# Substitutions in an antibody Fv directed at a ferrichrome synthetase carrier domain

A glutamate projecting from a target helix marked the binding site, where it met a tyrosine and an arginine of the starting antibody's heavy chain. The target was the carrier domain of the hydroxamate-type ferrichrome siderophore peptide synthetase of Schizosaccharomyces pombe.

Target sequence: IHLNETEKILLEGFSKIICLPQDSVDISNNFFQLGMDSIRSIHLCSYLRNKGLNVSVSDILQHSSIEKLAHYLQYEK

Starting Fv: VH: QVQLVQSGAEVKKPGASVKVSCKASGYTFTKYYTHWVRQAPGQGLEWMGYINPIYDRTKYNEKFRGKATMTSDTSASTAYMELSSLRSDDTAVYYCARGTPLHYYFDYWGQGTTVTVSS VL: DIVMTQSPSTLSASVGDRVTITCKASQDIFNDLAWYQQKPGKAPKLLISDADKLQSGVPSRFSGSGSGTEFTLTISSLQPDDFATYFCQQDFNVPPTFGQGTKLEIK

Predicted starting complex, target first:
């Protein structure tokens, strides 16, 4: 699977915050299925904003997979 | 005026394959996912997978990996699903359905294609 | 996979009745729940998304509620057009999965 730049940034951030290897993360899976929680979503938001993404905690919670959030940030926000 | 029109009913023998088409109209085909859902006679609904033409990706329900192959022709706004090595328990109505990139629920459905596999 | 269990499997009711159909998820799916109506020989029709968001063109007698693991579809005053089979569907995780269906029959 070829990831776009936004997806690469999201995968890197998610993998770091959840402590999972990047190759074990299915971009279509729901974040909470993969171990996300309220506290980690705040940390992920901070990480992604530091990388230049215009993202909120609400966005992460409402679009809770790498694939969905990337699409939202690129085309809907 | 969003519409998904599927190819006609098919009767097949065990071991054959079948390719079902789903022609989209009334919307920009490449901005939506096309999903496939099956319904065996008198049974509930099973999601089989989607094709995402935005990123040229497919996702299969693992139950149907190796059984179903999903493709599309964006110039014809048409999605296809091929079922291989047909068995009698593949007898079902197969629906295509439209979803957005942000949700896995289906706002418009094709009329269904009945595939009958006689043993 | 997330298992969706509907109750009842069959419901008999009269025109004008208020009916409620229940859908239970095997895990927390937040509000990621849709409801469909299916008539014999026809494709399913989306009625409700996100547990409680009525789709355009769907009569206001239909409503949805619930979150987490338990959800309901309510028809406040049954009409003849409402006799059909109803399915819930979670869209929280891949694969999206459906309940087994509730057949609403005329009494």
């Amino acid at each position: 699977i070829h990831l776009n730049e936004t997806e690469k940034i999201l995968l890197e951030g998610f993998s770091k915050i959840i402590c999972l290897p990047q190759d074990s993360v299915d971009i279509s899976n729901n974040f909470f299925q993969l171990g996300m929680d309220s506290i980690r979503s705040i940390h992920l938001c901070s990480y992604l904003r530091n990388k230049g993404l215009n993202v909120s905690v609400s966005d992460i919670l409402q679009h809770s997979s790498i694939e969905k959030l990337a699409h939202y940030l690129q085309y809907e926000k | 005026q969003v519409q998904l029109v599927q190819s006609g009913a098919e009767v097949k023998k065990p071991g054959a394959s079948v390719k079902v088409s789903c022609k989209a109209s009334g919307y920009t085909f490449t901005k939506y996912y096309t999903h496939w859902v099956r319904q065996a006679p008198g049974q509930g609904l099973e999601w089989m997978g989607y094709i995402n033409p935005i990123y040229d990706r497919t996702k299969y329900n693992e139950k149907f990996r190796g059984k179903a192959t999903m493709t599309s022709d964006t110039s014809a706004s048409t999605a296809y699903m091929e079922l291989s090595s047909l068995r009698s328990d593949d007898t079902a109505v197969y629906y295509c359905a439209r979803g957005t990139p942000l949700h896995y629920y289906f706002d418009y459905w094709g009329q269904g294609t009945t595939v009958t596999v006689s043993s | 996979d997330i298992v969706m269990t509907q109750s009842p499997s069959t419901l008999s009711a009269s025109v004008g009745d208020r009916v409620t159909i229940t859908c239970k998820a095997s895990q927390d799916i937040f509000n990621d729940l849709a409801w469909y109506q299916q008539k014999p020989g026809k494709a399913p029709k989306l009625l409700i998304s996100d547990a409680d968001k009525l789709q355009s063109g769907v009569p206001s007698r239909f409503s949805g509620s619930g979150s987490g693991t338990e959800f309901t579809l309510t028809i406040s005053s049954l009409q003849p057009d409402d006799f059909a089979t109803y399915f819930c569907q979670q869209d929280f995780n891949v694969p999206p999965t459906f309940g087994q269906g509730t057949k609403l029959e005329i009494k």

All structures and binding effects described here were computed rather than measured. Numbering is sequential along each chain, and binder residues are labelled heavy or light. Each design was compared with the template, the best design up to that point.

## Heavy Tyr104Phe

In brief, the prediction for heavy Tyr104Phe was far worse. The tyrosine, in CDR-H3, had rested against target Lys68, whereas the variant could not be placed reliably. This suggested a role for the hydroxyl that the packing alone did not explain.

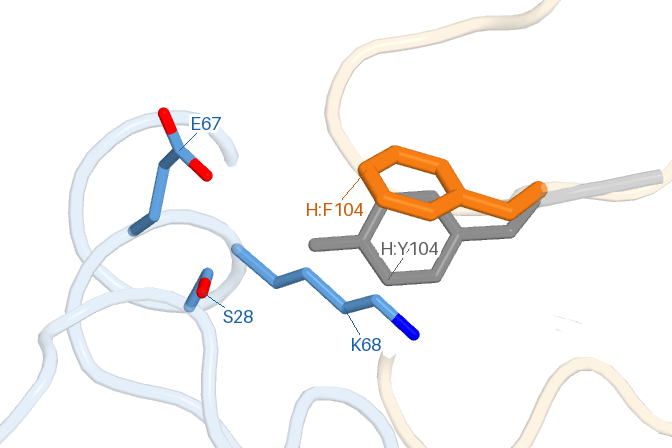
Heavy Tyr104Phe is overlaid on the template pose, with the old side chain gray, the new one orange, and target Ser28, Glu67 and Lys68 blue. Throughout, dashed lines are the polar contacts of just the one model drawn; the text counts only contacts that most of the models share.

## Heavy Leu102Val

It seemed that heavy Leu102Val left predicted affinity far lower. The leucine had nestled among target Lys68, His71, Tyr72 and Glu76, but valine gave no dependable binding arrangement. One carbon shorter, it may have failed to reach across this helical surface.

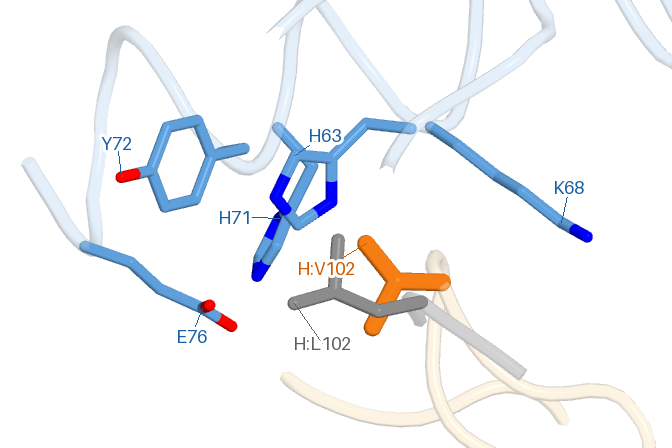
Heavy Leu102Val is shown with target Lys68, His71, Tyr72 and Glu76.

## Light Phe92Thr

As long as light Phe92Thr was included, the binder was expected to fall far short of the template. The phenylalanine, in CDR-L3, had lain against target Asn30 and hydrogen-bonded to it through its own backbone. Threonine left the binding mode uncertain, perhaps because it offered too little surface to support that arrangement.

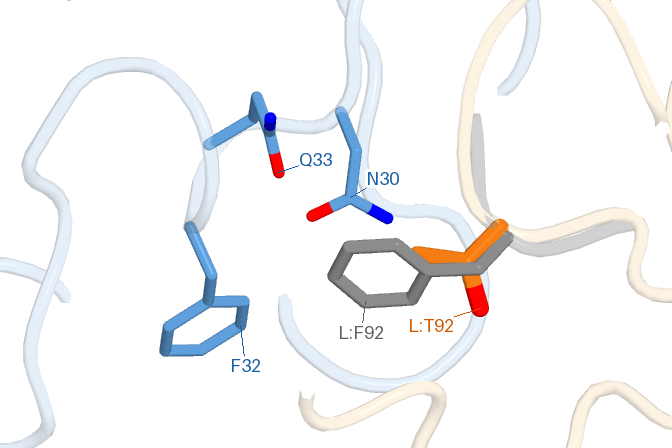
Light Phe92Thr is overlaid on the template pose beside target Asn30, Phe32 and Gln33.

## Light Asn93Asp

With light Asn93Asp installed, the binder was predicted to be roughly equivalent. Aspartate, similar in shape to asparagine, kept the hydrogen bonds to target Asn29 and the Asn30 backbone, along with the packing against Asn30 and Gln33. It added a bond to target Gln33, while the light Val94 backbone bonded to target Asn29. These additions brought no evident advantage, and the starting design remained the template.

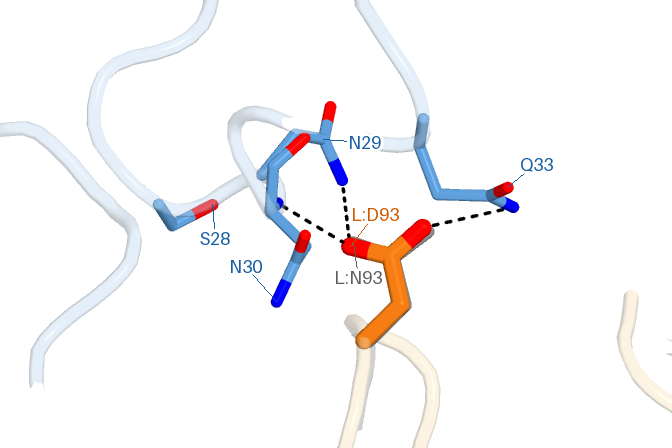
Light Asn93Asp is shown with target Asn29, Asn30 and Gln33.

## Heavy Tyr55Glu

Once heavy Tyr55Glu was introduced, modelled binding became far tighter. The tyrosine, in CDR-H2, had only grazed target Asn4, His71, Gln74 and Tyr75, whereas glutamate hydrogen-bonded to Asn4. Trading a loosely placed ring for a defined polar contact apparently outweighed any repulsion from nearby target Glu7. This design became the template.

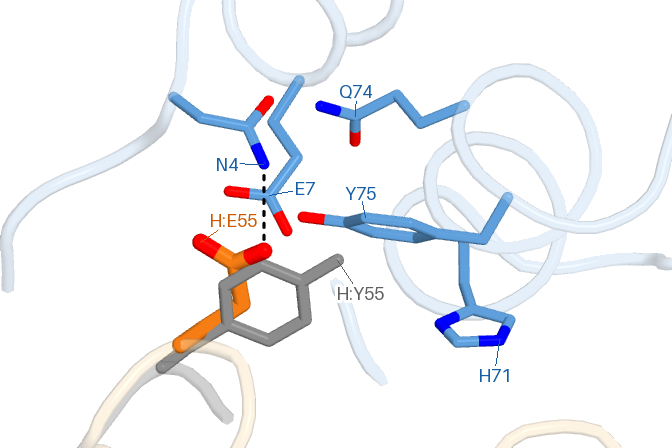
Heavy Tyr55Glu is shown with target Asn4, Glu7, His71, Gln74 and Tyr75.

## Heavy Ile54Leu

The heavy Ile54Leu variant was dropped, as it was predicted to bind less well. Both isomers contacted target Tyr75, but target Glu67 lost its hydrogen bond from heavy Asn52 and gained one from heavy Tyr33. Moving the side-chain branch may have shifted CDR-H2.

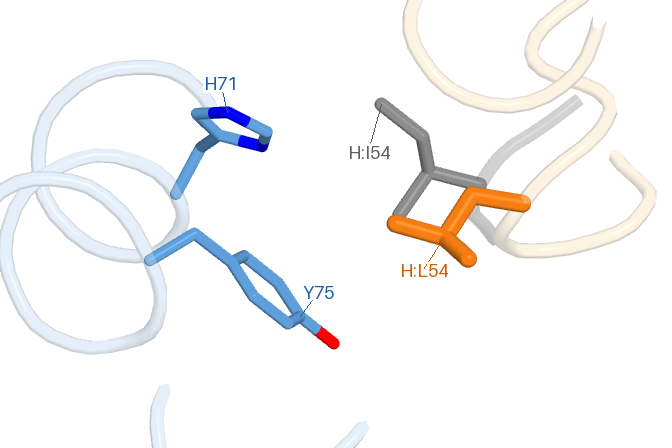
Heavy Ile54Leu is shown with target His71 and Tyr75.

## Heavy His103Ala

In a word, the prediction for heavy His103Ala was better. The histidine had made no lasting contact, and alanine merely brushed target Lys68, so direct interactions did not explain the gain. A smaller residue may have let its CDR-H3 neighbours settle. The substitution joined heavy Tyr55Glu in the template.

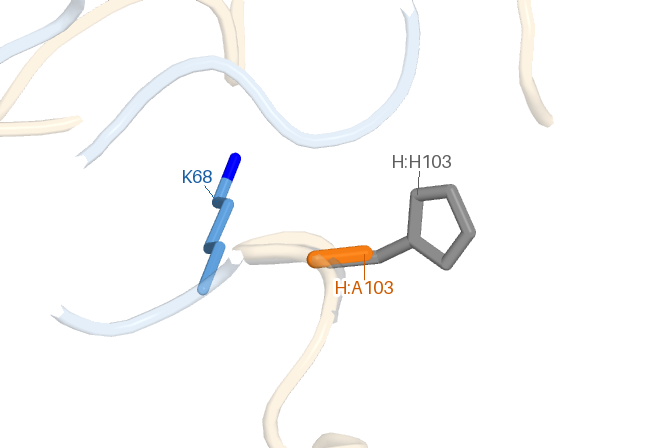
Heavy His103Ala is shown with target Lys68.

## Heavy Leu102Trp

Heavy Leu102Trp appeared to leave computed affinity much lower. In this template, leucine touched target Lys68, His71 and Tyr72, of which tryptophan retained only His71. The indole was probably too bulky to sit in the same place, and a new bond from heavy Tyr33 to target Glu67 did not compensate.

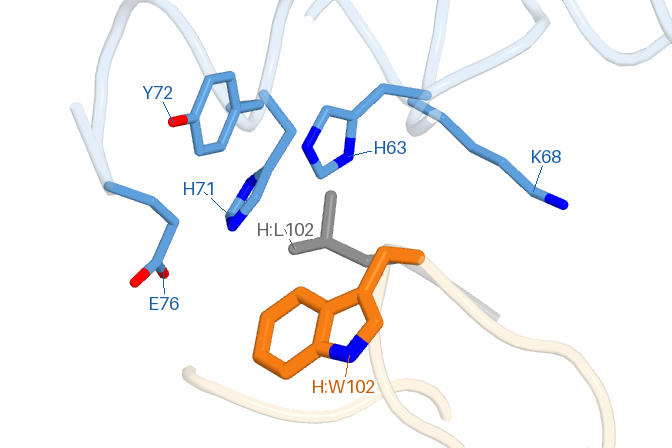
Heavy Leu102Trp is shown with target Lys68, His71 and Tyr72.

## Heavy Ile54Lys

As long as it carried heavy Ile54Lys, the binder was expected to underperform the template. Lysine still lay against target Tyr75, but heavy Tyr33 again replaced heavy Asn52 in bonding to target Glu67. Heavy Glu55 also lost its bond to target Asn4, although it no longer sat close to target Glu7. Isoleucine's shape thus seemed to support the surrounding loop.

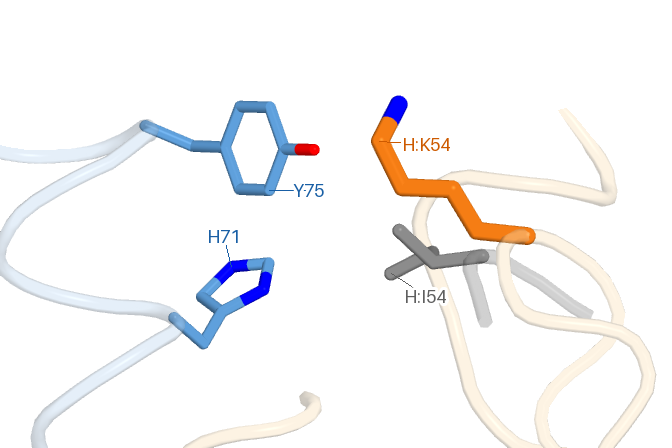
Heavy Ile54Lys is shown with target His71 and Tyr75.

## Heavy Arg57Ser

With heavy Arg57Ser installed, the binder was predicted to be far inferior. The arginine, in CDR-H2, had formed salt bridges with target Glu7 and Glu67 and a hydrogen bond to the target His2 backbone. Serine yielded no convincing complex, presumably lacking the charge and reach that this acidic patch required.

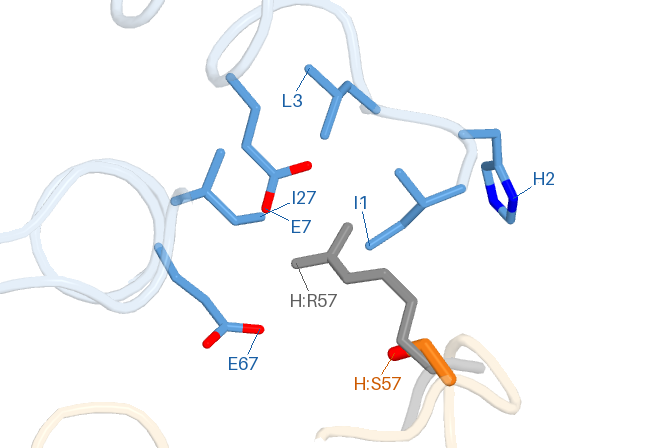
Heavy Arg57Ser is overlaid on the template pose beside target His2, Glu7 and Glu67.

## Heavy Leu102Val in the current template

Once heavy Leu102Val was introduced into this template, modelled binding became far weaker. Leucine's contacts with target Lys68, His71 and Tyr72 gave way to an unresolved binding mode. Together with the tryptophan result, this pointed to a narrow size preference.

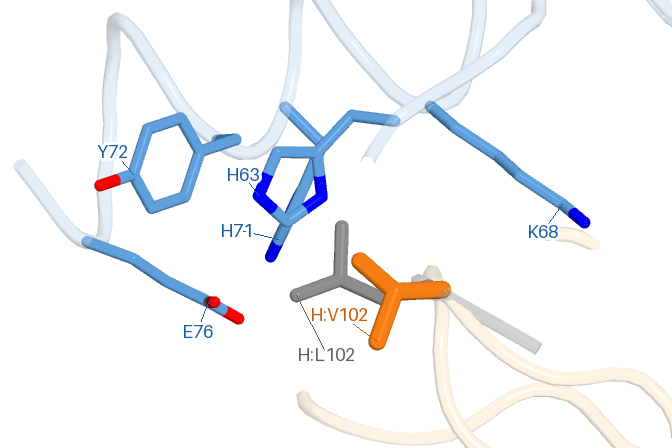
Heavy Leu102Val is shown with target Lys68, His71 and Tyr72.

## Light Asn93His

The light Asn93His variant was set aside, with far poorer predicted binding. The asparagine had bonded to the target Asn30 backbone and rested against Asn30 and Gln33. Histidine touched target Asn29 and Gln33 without that bond, perhaps because its ring could not adopt the same geometry. A bond gained between heavy Tyr33 and target Glu67 did not offset the loss.

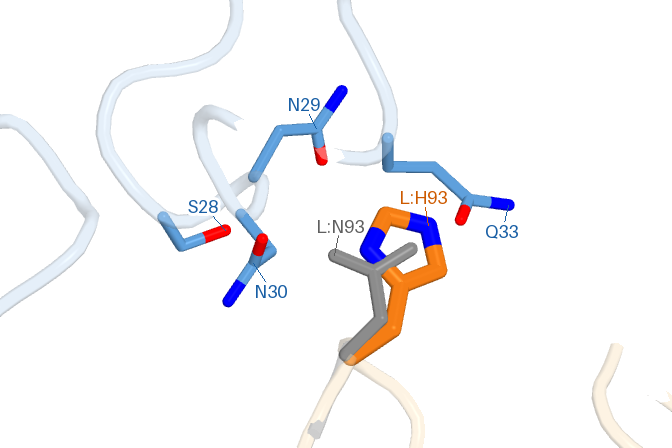
Light Asn93His is shown with target Asn29, Asn30 and Gln33.

## Heavy Ile54Leu in the current template

Put in a word, the computed outcome of heavy Ile54Leu was worse. Contact with target Tyr75 persisted, and heavy Glu55 no longer lay near the like charge of target Glu7. However, the bond from heavy Asn52 to target Glu67 disappeared, a loss common to every replacement tried here and therefore a plausible cause.

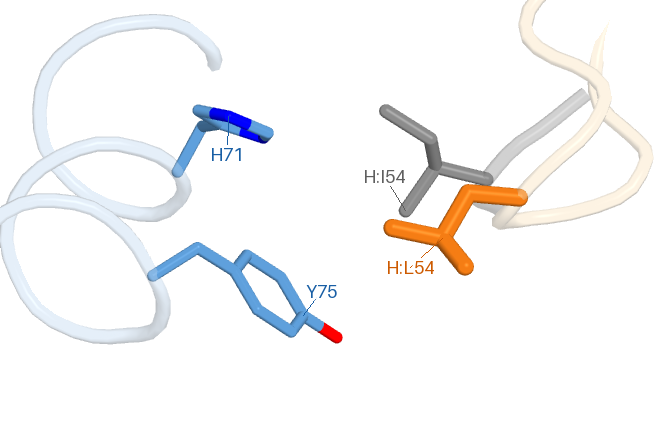
Heavy Ile54Leu is shown with target His71 and Tyr75.

## Light Asn93Ser

It seemed that light Asn93Ser left predicted affinity far lower. Serine hydrogen-bonded to target Gln33 but gave up asparagine's packing and its bond to the target Asn30 backbone. Polarity was apparently insufficient in so short a side chain.

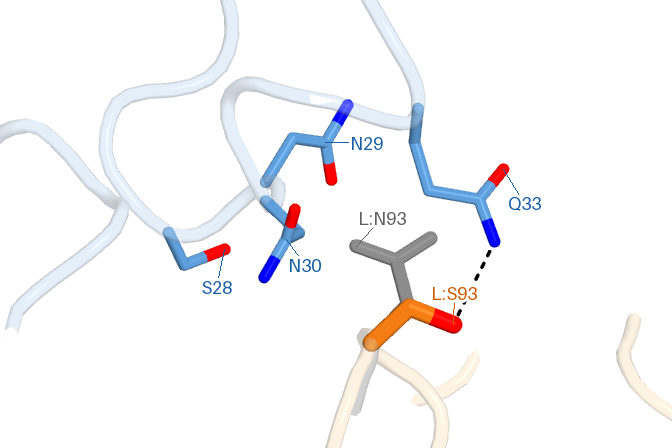
Light Asn93Ser is shown with target Asn29, Asn30 and Gln33.

## Light Pro96Leu

As long as light Pro96Leu was included, the binder was expected to outbind the template. Neither residue at this CDR-L3 position engaged the target consistently, but heavy Tyr50 gained a hydrogen bond to target Ser28. The benefit was probably indirect, perhaps arising from altered packing between the heavy and light domains. The substitution was carried forward.

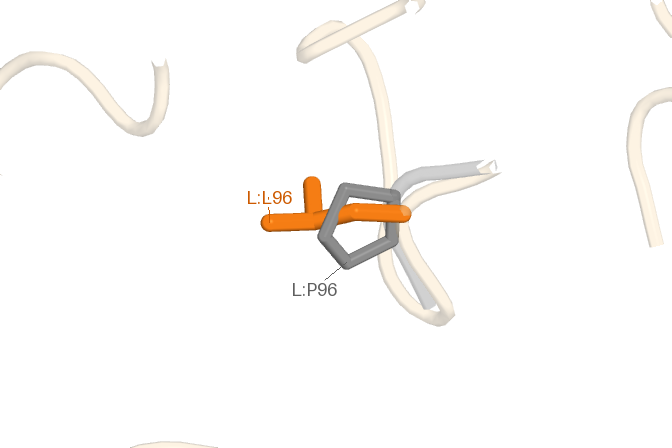
Light Pro96Leu is shown with no target residue near enough to be drawn.

## Light Asn93Val

With light Asn93Val installed, the modelled binder proved far inferior. Valine touched target Asn29 and Gln33, but its nonpolar side chain could not reproduce the bonds to Asn29 and the Asn30 backbone. Elsewhere, light Gln27 lost its bond to target Gln33, heavy Arg57 its contact with target Ile1, and heavy Leu102 its contact with target Lys68, suggesting a wider loosening.

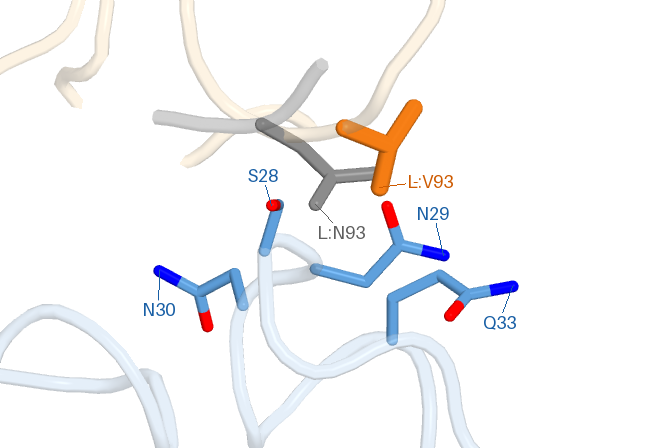
Light Asn93Val is shown with target Asn29, Asn30 and Gln33.

## Heavy Tyr50Thr

Once heavy Tyr50Thr was introduced, predicted binding became weaker. The tyrosine, in CDR-H2, had hydrogen-bonded to target Ser28 and Glu67, whereas threonine, probably too short, made no persistent contact. Heavy Arg57 and Lys59 also lost their packing against target Ile1 and Ser28, respectively. New contacts from heavy Tyr104 to target Glu67 and light Phe30 to target Phe32 did not make up the difference.

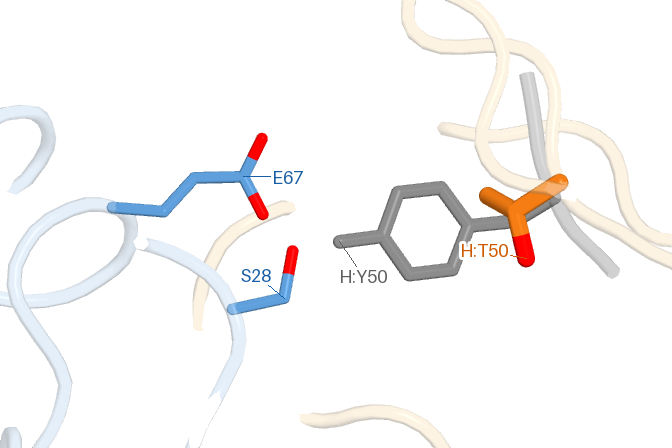
Heavy Tyr50Thr is shown with target Ser28 and Glu67.

## Heavy Tyr55Glu, heavy His103Ala and light Pro96Leu combined

The best design carried these three substitutions and was predicted to bind far better than the starting Fv, with a confidently modelled interface.

Final Fv: VH: QVQLVQSGAEVKKPGASVKVSCKASGYTFTKYYTHWVRQAPGQGLEWMGYINPIEDRTKYNEKFRGKATMTSDTSASTAYMELSSLRSDDTAVYYCARGTPLAYYFDYWGQGTTVTVSS VL: DIVMTQSPSTLSASVGDRVTITCKASQDIFNDLAWYQQKPGKAPKLLISDADKLQSGVPSRFSGSGSGTEFTLTISSLQPDDFATYFCQQDFNVPLTFGQGTKLEIK

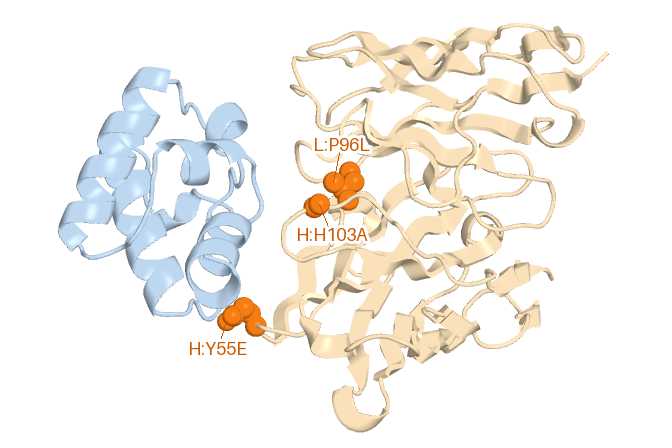
The final complex is shown with the target pale blue, the binder pale orange, and the side chains that differ from the start as orange spheres.

## What the predictions favored

Around target Glu7 and Glu67, the predictions favored a long, positive side chain at heavy 57 and a tyrosine at heavy 50. Glutamate at heavy 55 supplied a hydrogen bond to target Asn4, while isoleucine at heavy 54 met target Tyr75 and appeared to keep heavy Asn52 bonded to target Glu67. The helical surface around target Lys68 and His71 was best served by a medium-sized aliphatic residue, leucine, at heavy 102 and a tyrosine at heavy 104.

At target Asn30, the predictions favored phenylalanine at light 92 and a side chain at light 93 able to bond to the target backbone, either asparagine or aspartate. Alanine at heavy 103 and leucine at light 96 helped despite little or no direct contact. The predictions argued against resizing heavy Leu102, replacing heavy Ile54, trimming heavy Arg57 or the aromatics at heavy 50, heavy 104 and light 92, and giving up the bond from light 93 to the target backbone, even where new contacts appeared elsewhere.